The target is a calcium-binding protein from Cytophagales: MLSEEEIEQKIYDEIIVDCYDELEASAGWYNYLEENLLFPFKATAQLKKRAGSTELQEVEILGLASRPEDFTGKDFNLQMQSGDYIFPVAYSQLSNLRASPETLEAFTVWDYWVRK

The starting binder is a 74-residue, three-helix miniprotein: MSEEERREERERVLDEALEFFRKEMGMPPEQKELMKAALLERAEKLDEERMFELLAETFEINARLAEERKRRAQ

Co-folded model of the target and the binder:
Amino acid sequence: MLSEEEIEQKIYDEIIVDCYDELEASAGWYNYLEENLLFPFKATAQLKKRAGSTELQEVEILGLASRPEDFTGKDFNLQMQSGDYIFPVAYSQLSNLRASPETLEAFTVWDYWVRK
Amino acid sequence: MSEEERREERERVLDEALEFFRKEMGMPPEQKELMKAALLERAEKLDEERMFELLAETFEINARLAEERKRRAQ
């Protein structure tokens, strides 16, 4: 488990090093996540219906669904499979990730960044 | 147009596109509702062009999977 100091070193010395604006930093995050998230993995997806009710669904996560320019905010998207169909889901809608240590570490680094 | 009216318009557009896709793919209604729920969260954060790009990519992936299933069943 990485310390906060180790996480900050990874972010500022590796992920967004030499980035001068939000789009460059976003591309840095895309490269880091694309390189370090290992697919597939299982998760629980929280899906909000129009009526305000929430459905929890067990899904398989197959890859990134966001583009390099889409990491400027606090969320990004992943391709999920449910039944015979694949569609994007926001990372913030996932819980109970059953993934490799490398994948969980990468998510921890992202979570630290957007929490600040 | 109010924020709520804009949100309702986006949901309506999304629902219409997904219903067209559901019928083309033979998708069960419950799967369409699941897909709609996932996409609605994103659609509210995207401009219209980005939303339609997302839909097109999603439809293409699933059409390709359906084609593969059809080939294997032969």
């Amino acid at each position: 488990m990485l310390s906060e100091e180790e996480i900050e070193q990874k972010i500022y010395d590796e992920i967004i090093v030499d980035c001068y604006d939000e789009l460059e930093a976003s591309a840095g995050w895309y490269n880091y996540l694309e390189e370090n998230l290992l697919f597939p993995f299982k998760a629980t997806a929280q899906l909000k219906k129009r009526a305000g009710s929430t459905e929890l669904q067990e899904v398989e996560i197959l890859g990134l669904a966001s583009r390099p320019e889409d990491f400027t905010g606090k969320d990004f998207n992943l391709q999920m499979q449910s039944g015979d169909y694949i569609f994007p889901v926001a990372y913030s809608q996932l819980s109970n990730l059953r993934a490799s240590p490398e994948t969980l570490e990468a998510f921890t680094v992202w979570d630290y960044w957007v929490r600040k | 147009m109010s924020e709520e009216e804009r949100r309702e318009e986006r949901e309506r557009v999304l629902d219409e596109a997904l219903e067209f896709f559901r019928k083309e793919m033979g998708m069960p209604p419950e799967q369409k509702e699941l897909m709609k729920a996932a996409l609605l969260e994103r659609a509210e954060k995207l401009d219209e062009e980005r939303m339609f790009e997302l839909l097109a990519e999603t439809f293409e992936i699933n059409a390709r999977l359906a084609e593969e299933r059809k080939r294997r069943a032969q």

The site centres on a target strand carrying Tyr85, Ile86, Phe87 and Pro88, which binder helices 2 and 3 cover. Around it lie the target's Asn77 and charged loop residues Arg67, Asp70 and Asp75. Every structure and outcome here is a computed prediction, and none is a laboratory measurement. Edits are always to the binder, and each trial builds on the current lead, initially the starting design.

## Trial 1: positions 27, 38, 65 and 69

Changing methionine 27 to glutamine, alanine 38 to arginine, leucine 65 to tyrosine and arginine 69 to glycine makes predicted binding weaker. The original residues touch target Tyr85, Phe87, Ile86 and Asp84, respectively. Arginine may fit poorly against Phe87, but the variant cannot be placed reliably and no edit is isolated.

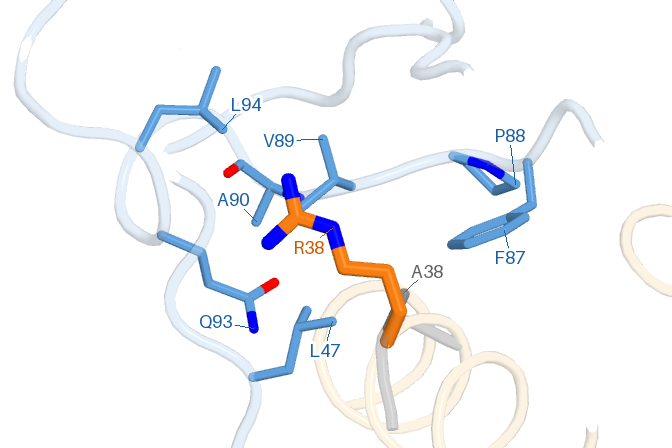
Alanine 38 to arginine, overlaid on the earlier pose near target Phe87 and Pro88, with the old side chain gray, the new one orange and target residues blue. Throughout, dashed lines are the polar contacts of just the one model drawn; a bond that most other predictions lack is treated as absent in the text.

## Trial 2: positions 45 and 66

Carrying lysine 45 to glutamate and alanine 66 to arginine, the binder is predicted to bind more strongly and becomes the current lead. Neither position had a steady contact. Arg66 still has none, and Glu45 sits near the like-charged target Asp75, so direct contacts do not explain the gain. Elsewhere, binder Arg42 now rests against Asp75, and binder Arg50 against target Arg67 and Asp70.

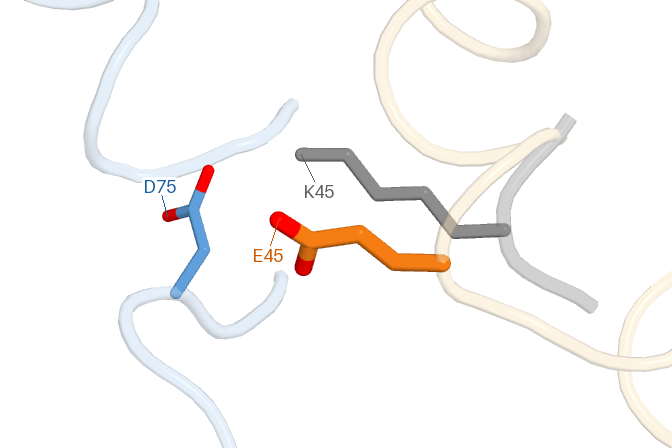
Lysine 45 to glutamate, beside target Asp75.

## Trial 3: position 35

Changing methionine 35 to phenylalanine is expected to leave the binder holding less tightly. Both side chains meet target Phe87, but binder Ala37 loses target Leu47. The rigid ring may shift helix 2.

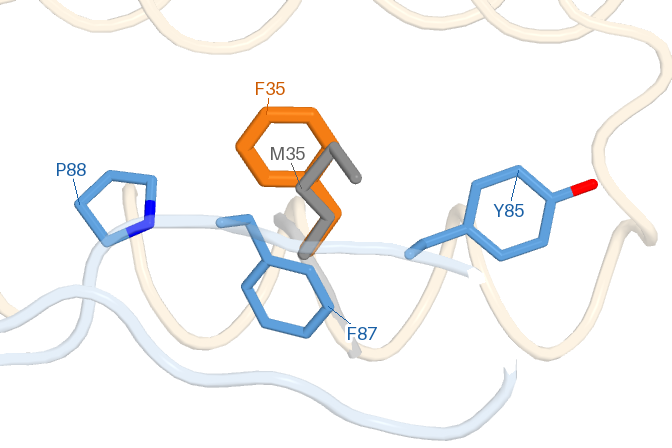
Methionine 35 to phenylalanine, with target Tyr85, Phe87 and Pro88.

## Trial 4: positions 45 and 46

Glutamate 45 to methionine with leucine 46 to lysine: predicted binding deteriorates sharply. Met45 only grazes target Asp75, and Lys46 gives up leucine's faint contact with target Asn77. Binder Arg42 also loses target Asp75 and Ala90, and Ala37 loses target Leu47, which may outweigh any relief of charge repulsion.

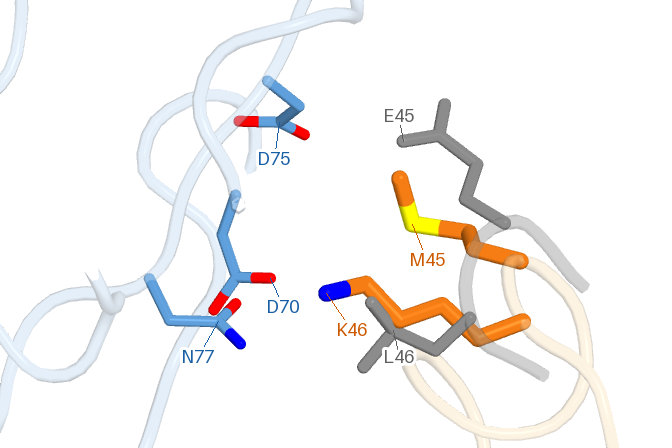
Glutamate 45 to methionine and leucine 46 to lysine, near target Asp70, Asp75 and Asn77.

## Trial 5: position 41

When glutamate 41 to asparagine is introduced into the current lead, modelled binding declines. Both residues lie against target Gln93, so the contacts do not reveal why the shorter, neutral side chain fares worse.

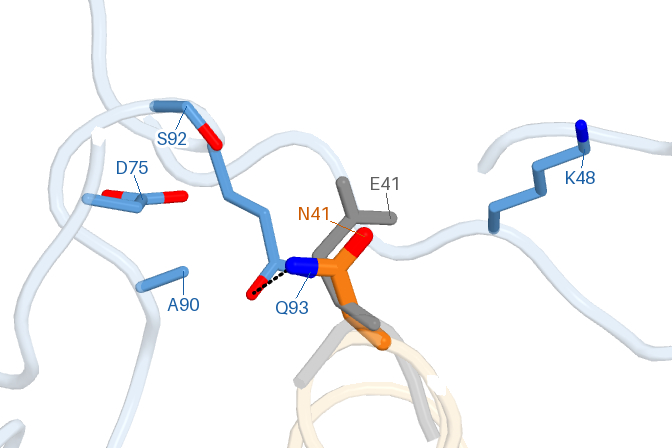
Glutamate 41 to asparagine, near target Ala90 and Gln93.

## Trial 6: position 62

Changing asparagine 62 to tryptophan makes predicted binding much weaker. From helix 3, asparagine touches target Tyr85 and hydrogen-bonds to the backbone of target Ile86. The variant has no dependable placement, plausibly because the bulky ring cannot reproduce that close polar fit.

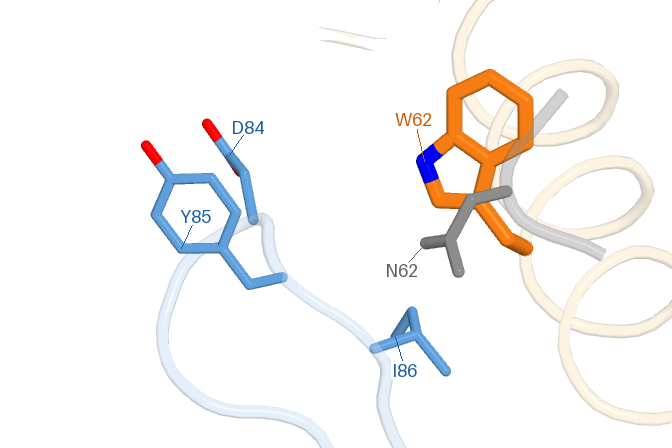
Asparagine 62 to tryptophan, with target Asp84, Tyr85 and Ile86.

## Trial 7: position 54

Carrying leucine 54 to histidine, the binder is predicted to be far weaker than the current lead. Leucine covers target Pro88, whereas the variant's position is uncertain. A polar ring probably suits that nonpolar surface poorly.

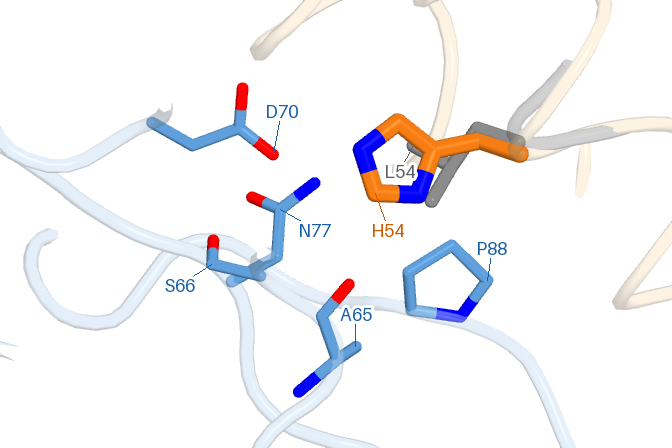
Leucine 54 to histidine, near target Asn77 and Pro88.

## Trial 8: positions 31, 35, 48 and 52

Together, glutamine 31 to alanine, methionine 35 to phenylalanine, glutamate 48 to proline and phenylalanine 52 to leucine are expected to loosen binding. Ala31 keeps target Tyr85 but loses the hydrogen bond to target Ser82. Phe35, already unfavorable alone, reaches target Pro88 as well as Phe87, while binder Ala37 again loses target Leu47. Binder positions 48 and 52 make no lasting target contact.

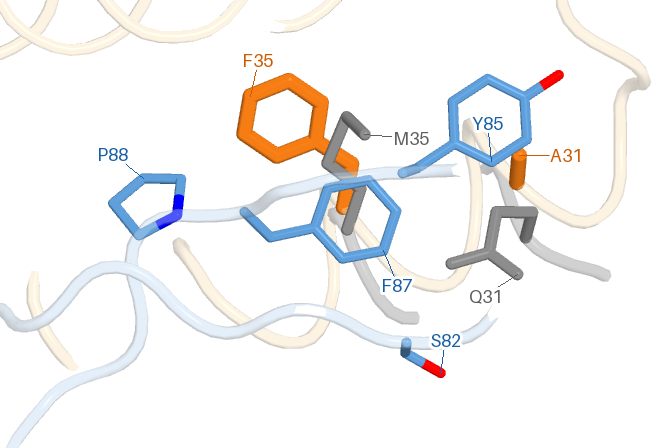
Methionine 35 to phenylalanine and glutamine 31 to alanine, with target Ser82, Tyr85 and Phe87.

## Trial 9: positions 11, 26, 58 and 62

Glutamate 11 to alanine, glycine 26 to tyrosine, threonine 58 to tryptophan and asparagine 62 to methionine: computed binding falls steeply. No trustworthy arrangement emerges. The edits remove side chains that pair with target Arg50 and the Ile86 backbone, and put a large ring where threonine fits against target Phe87 and Pro88. Any of these could contribute.

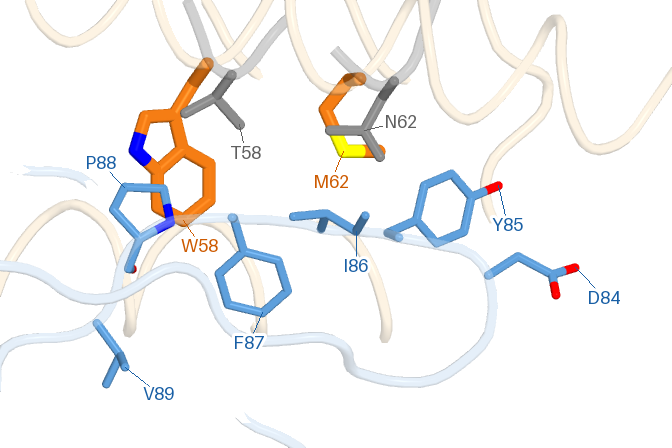
Asparagine 62 to methionine and threonine 58 to tryptophan, overlaid on the earlier pose along target Tyr85 to Pro88.

## Trial 10: positions 42 and 61

When arginine 42 to threonine and isoleucine 61 to valine are introduced, predicted binding holds about steady, and the current lead stays. Arg42 touches target Asp75, Phe76 and Ala90 and hydrogen-bonds to Asn77, while threonine simply rests on Asn77 and Pro88. Val61 keeps target Ile86. Arginine's wider reach therefore seems dispensable.

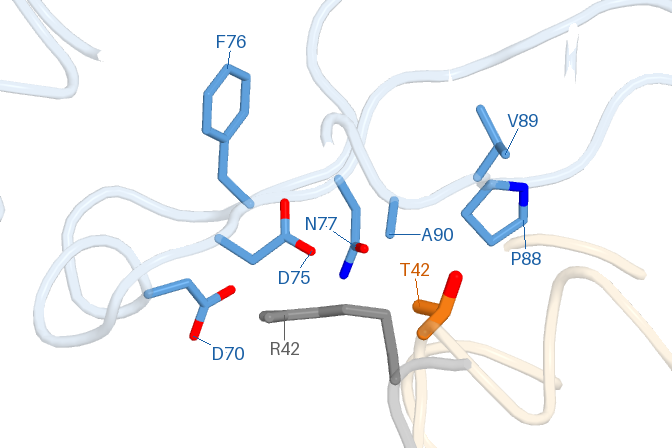
Arginine 42 to threonine, near target Asp75, Asn77 and Pro88.

## Trial 11: positions 11, 35, 54 and 57

Changing glutamate 11 to aspartate, methionine 35 to leucine, leucine 54 to aspartate and glutamate 57 to aspartate makes predicted binding much weaker. The complex is too uncertain to inspect. A charge against target Pro88 is a plausible cost, and shorter acids may miss the salt bridges to target Arg50 and Arg67.

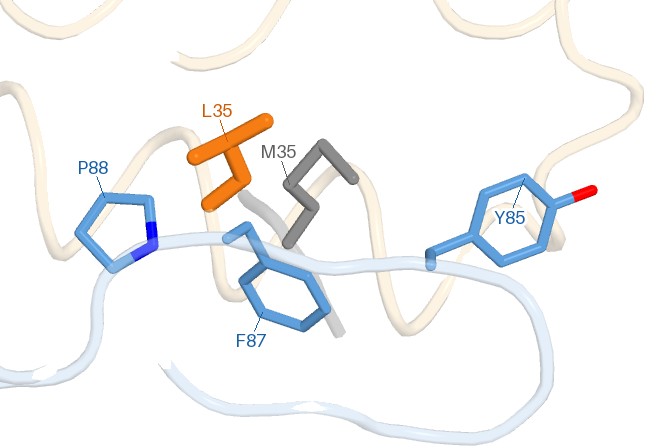
Methionine 35 to leucine, with target Tyr85, Phe87 and Pro88.

## Trial 12: positions 46 and 53

Carrying leucine 46 to aspartate and glutamate 53 to histidine, the binder is predicted to be weaker. Asp46 loses a light touch on target Asn77. His53 lies against target Arg67 without glutamate's salt bridge, and binder Glu57 loses its bridge too. A new one from binder Glu49 apparently does not compensate.

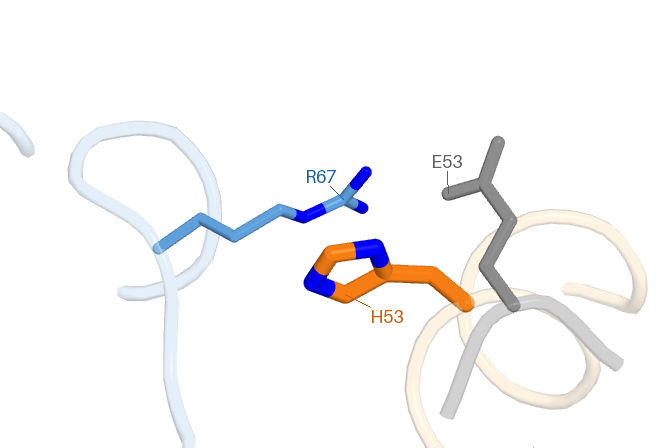
Glutamate 53 to histidine, beside target Arg67.

## Trial 13: position 42

Changing arginine 42 to isoleucine is expected to leave the binder holding far more tightly, and this becomes the current lead. Isoleucine gives up the hydrogen bond to target Asn77 and the reach to Asp75, Phe76 and Ala90, settling against Asn77, Pro88 and Val89. Compact nonpolar bulk seems to suit this patch. Threonine also reached Pro88, but may be too small or polar to gain as much.

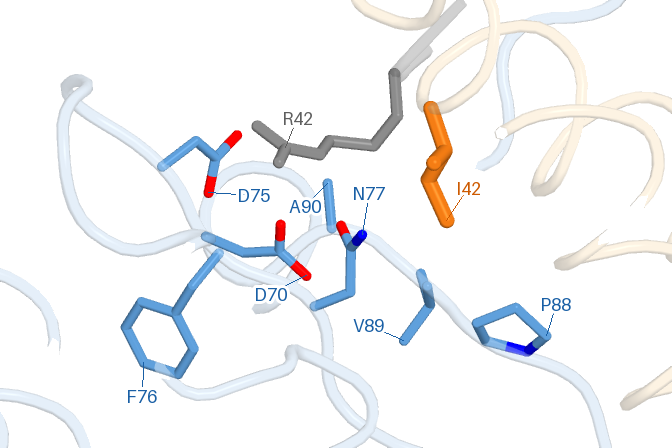
Arginine 42 to isoleucine, with target Asn77, Pro88 and Val89.

## Trial 14: position 35

Methionine 35 to leucine, now alone: modelled binding deteriorates greatly. Leucine still meets target Phe87, and binder Thr58 even regains target Pro88, so the contacts leave the loss unexplained. Side-chain shape may matter more here than hydrophobicity alone.

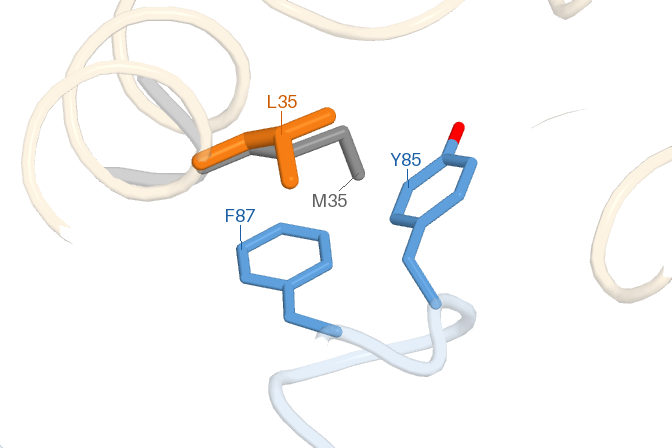
Methionine 35 to leucine, beside target Tyr85 and Phe87.

## Trial 15: positions 31, 39, 41 and 45

When glutamine 31 to methionine, leucine 39 to phenylalanine, glutamate 41 to glutamine and glutamate 45 to glutamine enter helix 2, predicted binding improves, and all four join the current lead. Met31 trades a hydrogen bond to the target Ser82 backbone for packing across Ser82, Tyr85 and Phe87. Phe39 keeps target Pro88, and Gln41 adds target Ala90 to Gln93. Previously without a steady partner, position 45 now lies against target Asp75 and Phe76 and hydrogen-bonds to Asn77. A neutral amide plausibly approaches that acidic loop more easily, though no single edit can take the credit.

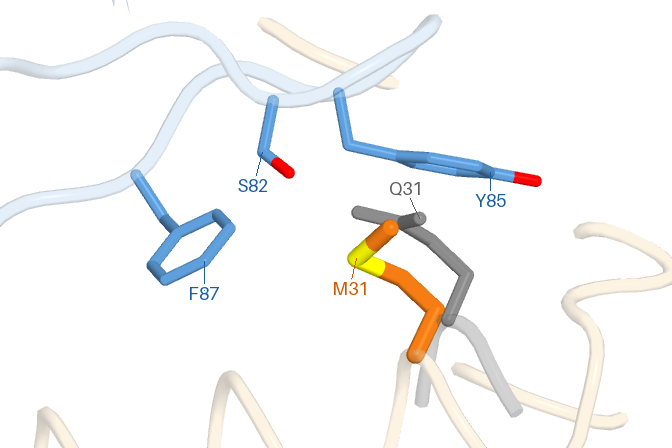
Glutamine 31 to methionine, with target Ser82, Tyr85 and Phe87.

## Trial 16: positions 31, 36, 42 and 66

Changing methionine 31 to glutamine, lysine 36 to arginine, isoleucine 42 to leucine and arginine 66 to leucine makes predicted binding weaker. Gln31 retains only target Tyr85, and Arg36 brings positive charge close to target Arg50. Either may offset Leu42's added contacts with target Val89 and Ala90. Position 66 remains without a partner.

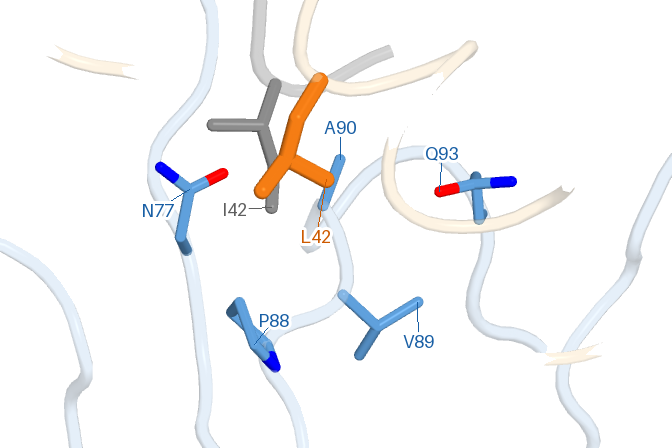
Isoleucine 42 to leucine, near target Asn77, Pro88, Val89 and Ala90.

## Trial 17: positions 35 and 37

Carrying methionine 35 to isoleucine and alanine 37 to leucine, the binder is predicted to bind much like the current lead, which stays. Ile35 keeps target Phe87 but loses Tyr85, while Leu37 extends from target Leu47 to Lys48 and Lys49. The edits may cancel, or each may matter little.

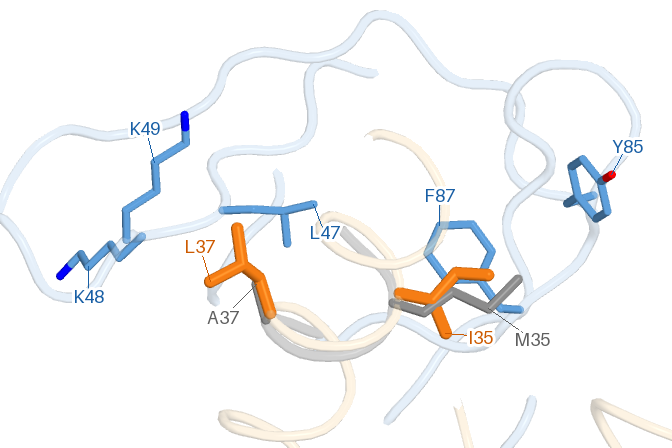
Alanine 37 to leucine and methionine 35 to isoleucine, with target Leu47, Lys48, Tyr85 and Phe87.

## Trial 18: positions 31, 42, 45 and 68

Together, methionine 31 to glutamine, isoleucine 42 to arginine, glutamine 45 to glutamate and glutamate 68 to alanine are expected to leave binding far looser. Arg42 forms a salt bridge with target Asp75 but leaves Pro88, Gln31 loses target Phe87, and Glu45 puts like charge near Asp75. Position 68 has no steady contact either way. The result fits the earlier preference for isoleucine at 42, without isolating it.

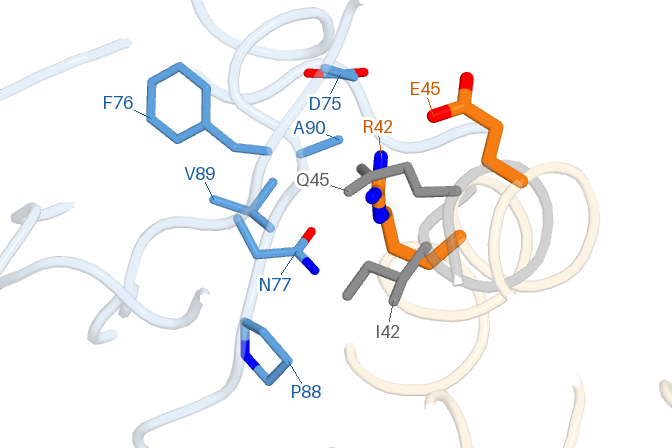
Isoleucine 42 to arginine and glutamine 45 to glutamate, near target Asp75, Asn77 and Pro88.

## Trial 19: position 37

Alanine 37 to tyrosine: computed binding holds roughly steady, and the edit is not kept. Tyrosine adds target Lys48 to Leu47, while binder Leu34 loses target Glu55 and binder Gln41 loses target Ala90. Extra bulk here seems to bring no net benefit.

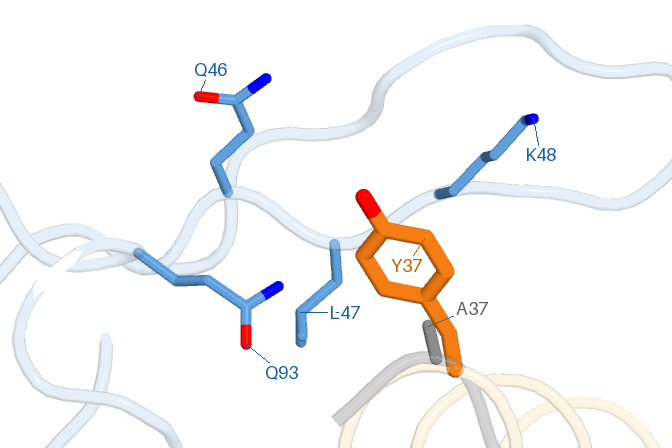
Alanine 37 to tyrosine, beside target Leu47 and Lys48.

## What the target wants

The best design overall comes from trial 15: MSEEERREERERVLDEALEFFRKEMGMPPEMKELMKAAFLQIAEQLDEERMFELLAETFEINARLREERKRRAQ

It carries Met31, Phe39, Gln41, Ile42, Gln45 and Arg66 as changes from the start, and is predicted to bind far better, with a confidently modelled interface.

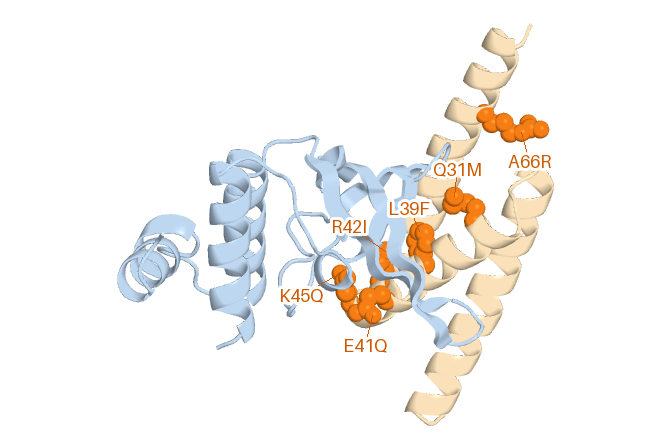
The final complex, with the target pale blue, the binder pale orange and side chains that differ from the start as orange spheres.

The predictions favor closely fitted, mostly nonpolar cover over target Tyr85 to Pro88. On the binder, single edits support isoleucine at 42, methionine at 35 and leucine at 54, along with asparagine at 62 to hydrogen-bond to the target backbone. Methionine at 31, phenylalanine at 39 and glutamines at 41 and 45 are favored as a group. Glutamates at 53 and 57, facing target Arg67, look worth keeping, though they change only alongside other edits.

The predictions argue against arginine at 42, phenylalanine or leucine at 35, histidine at 54, tryptophan at 62 and asparagine at 41. Isoleucine at 35 is tolerated alongside leucine at 37, but enlarging position 37 brings no predicted gain, even though it touches more of the target.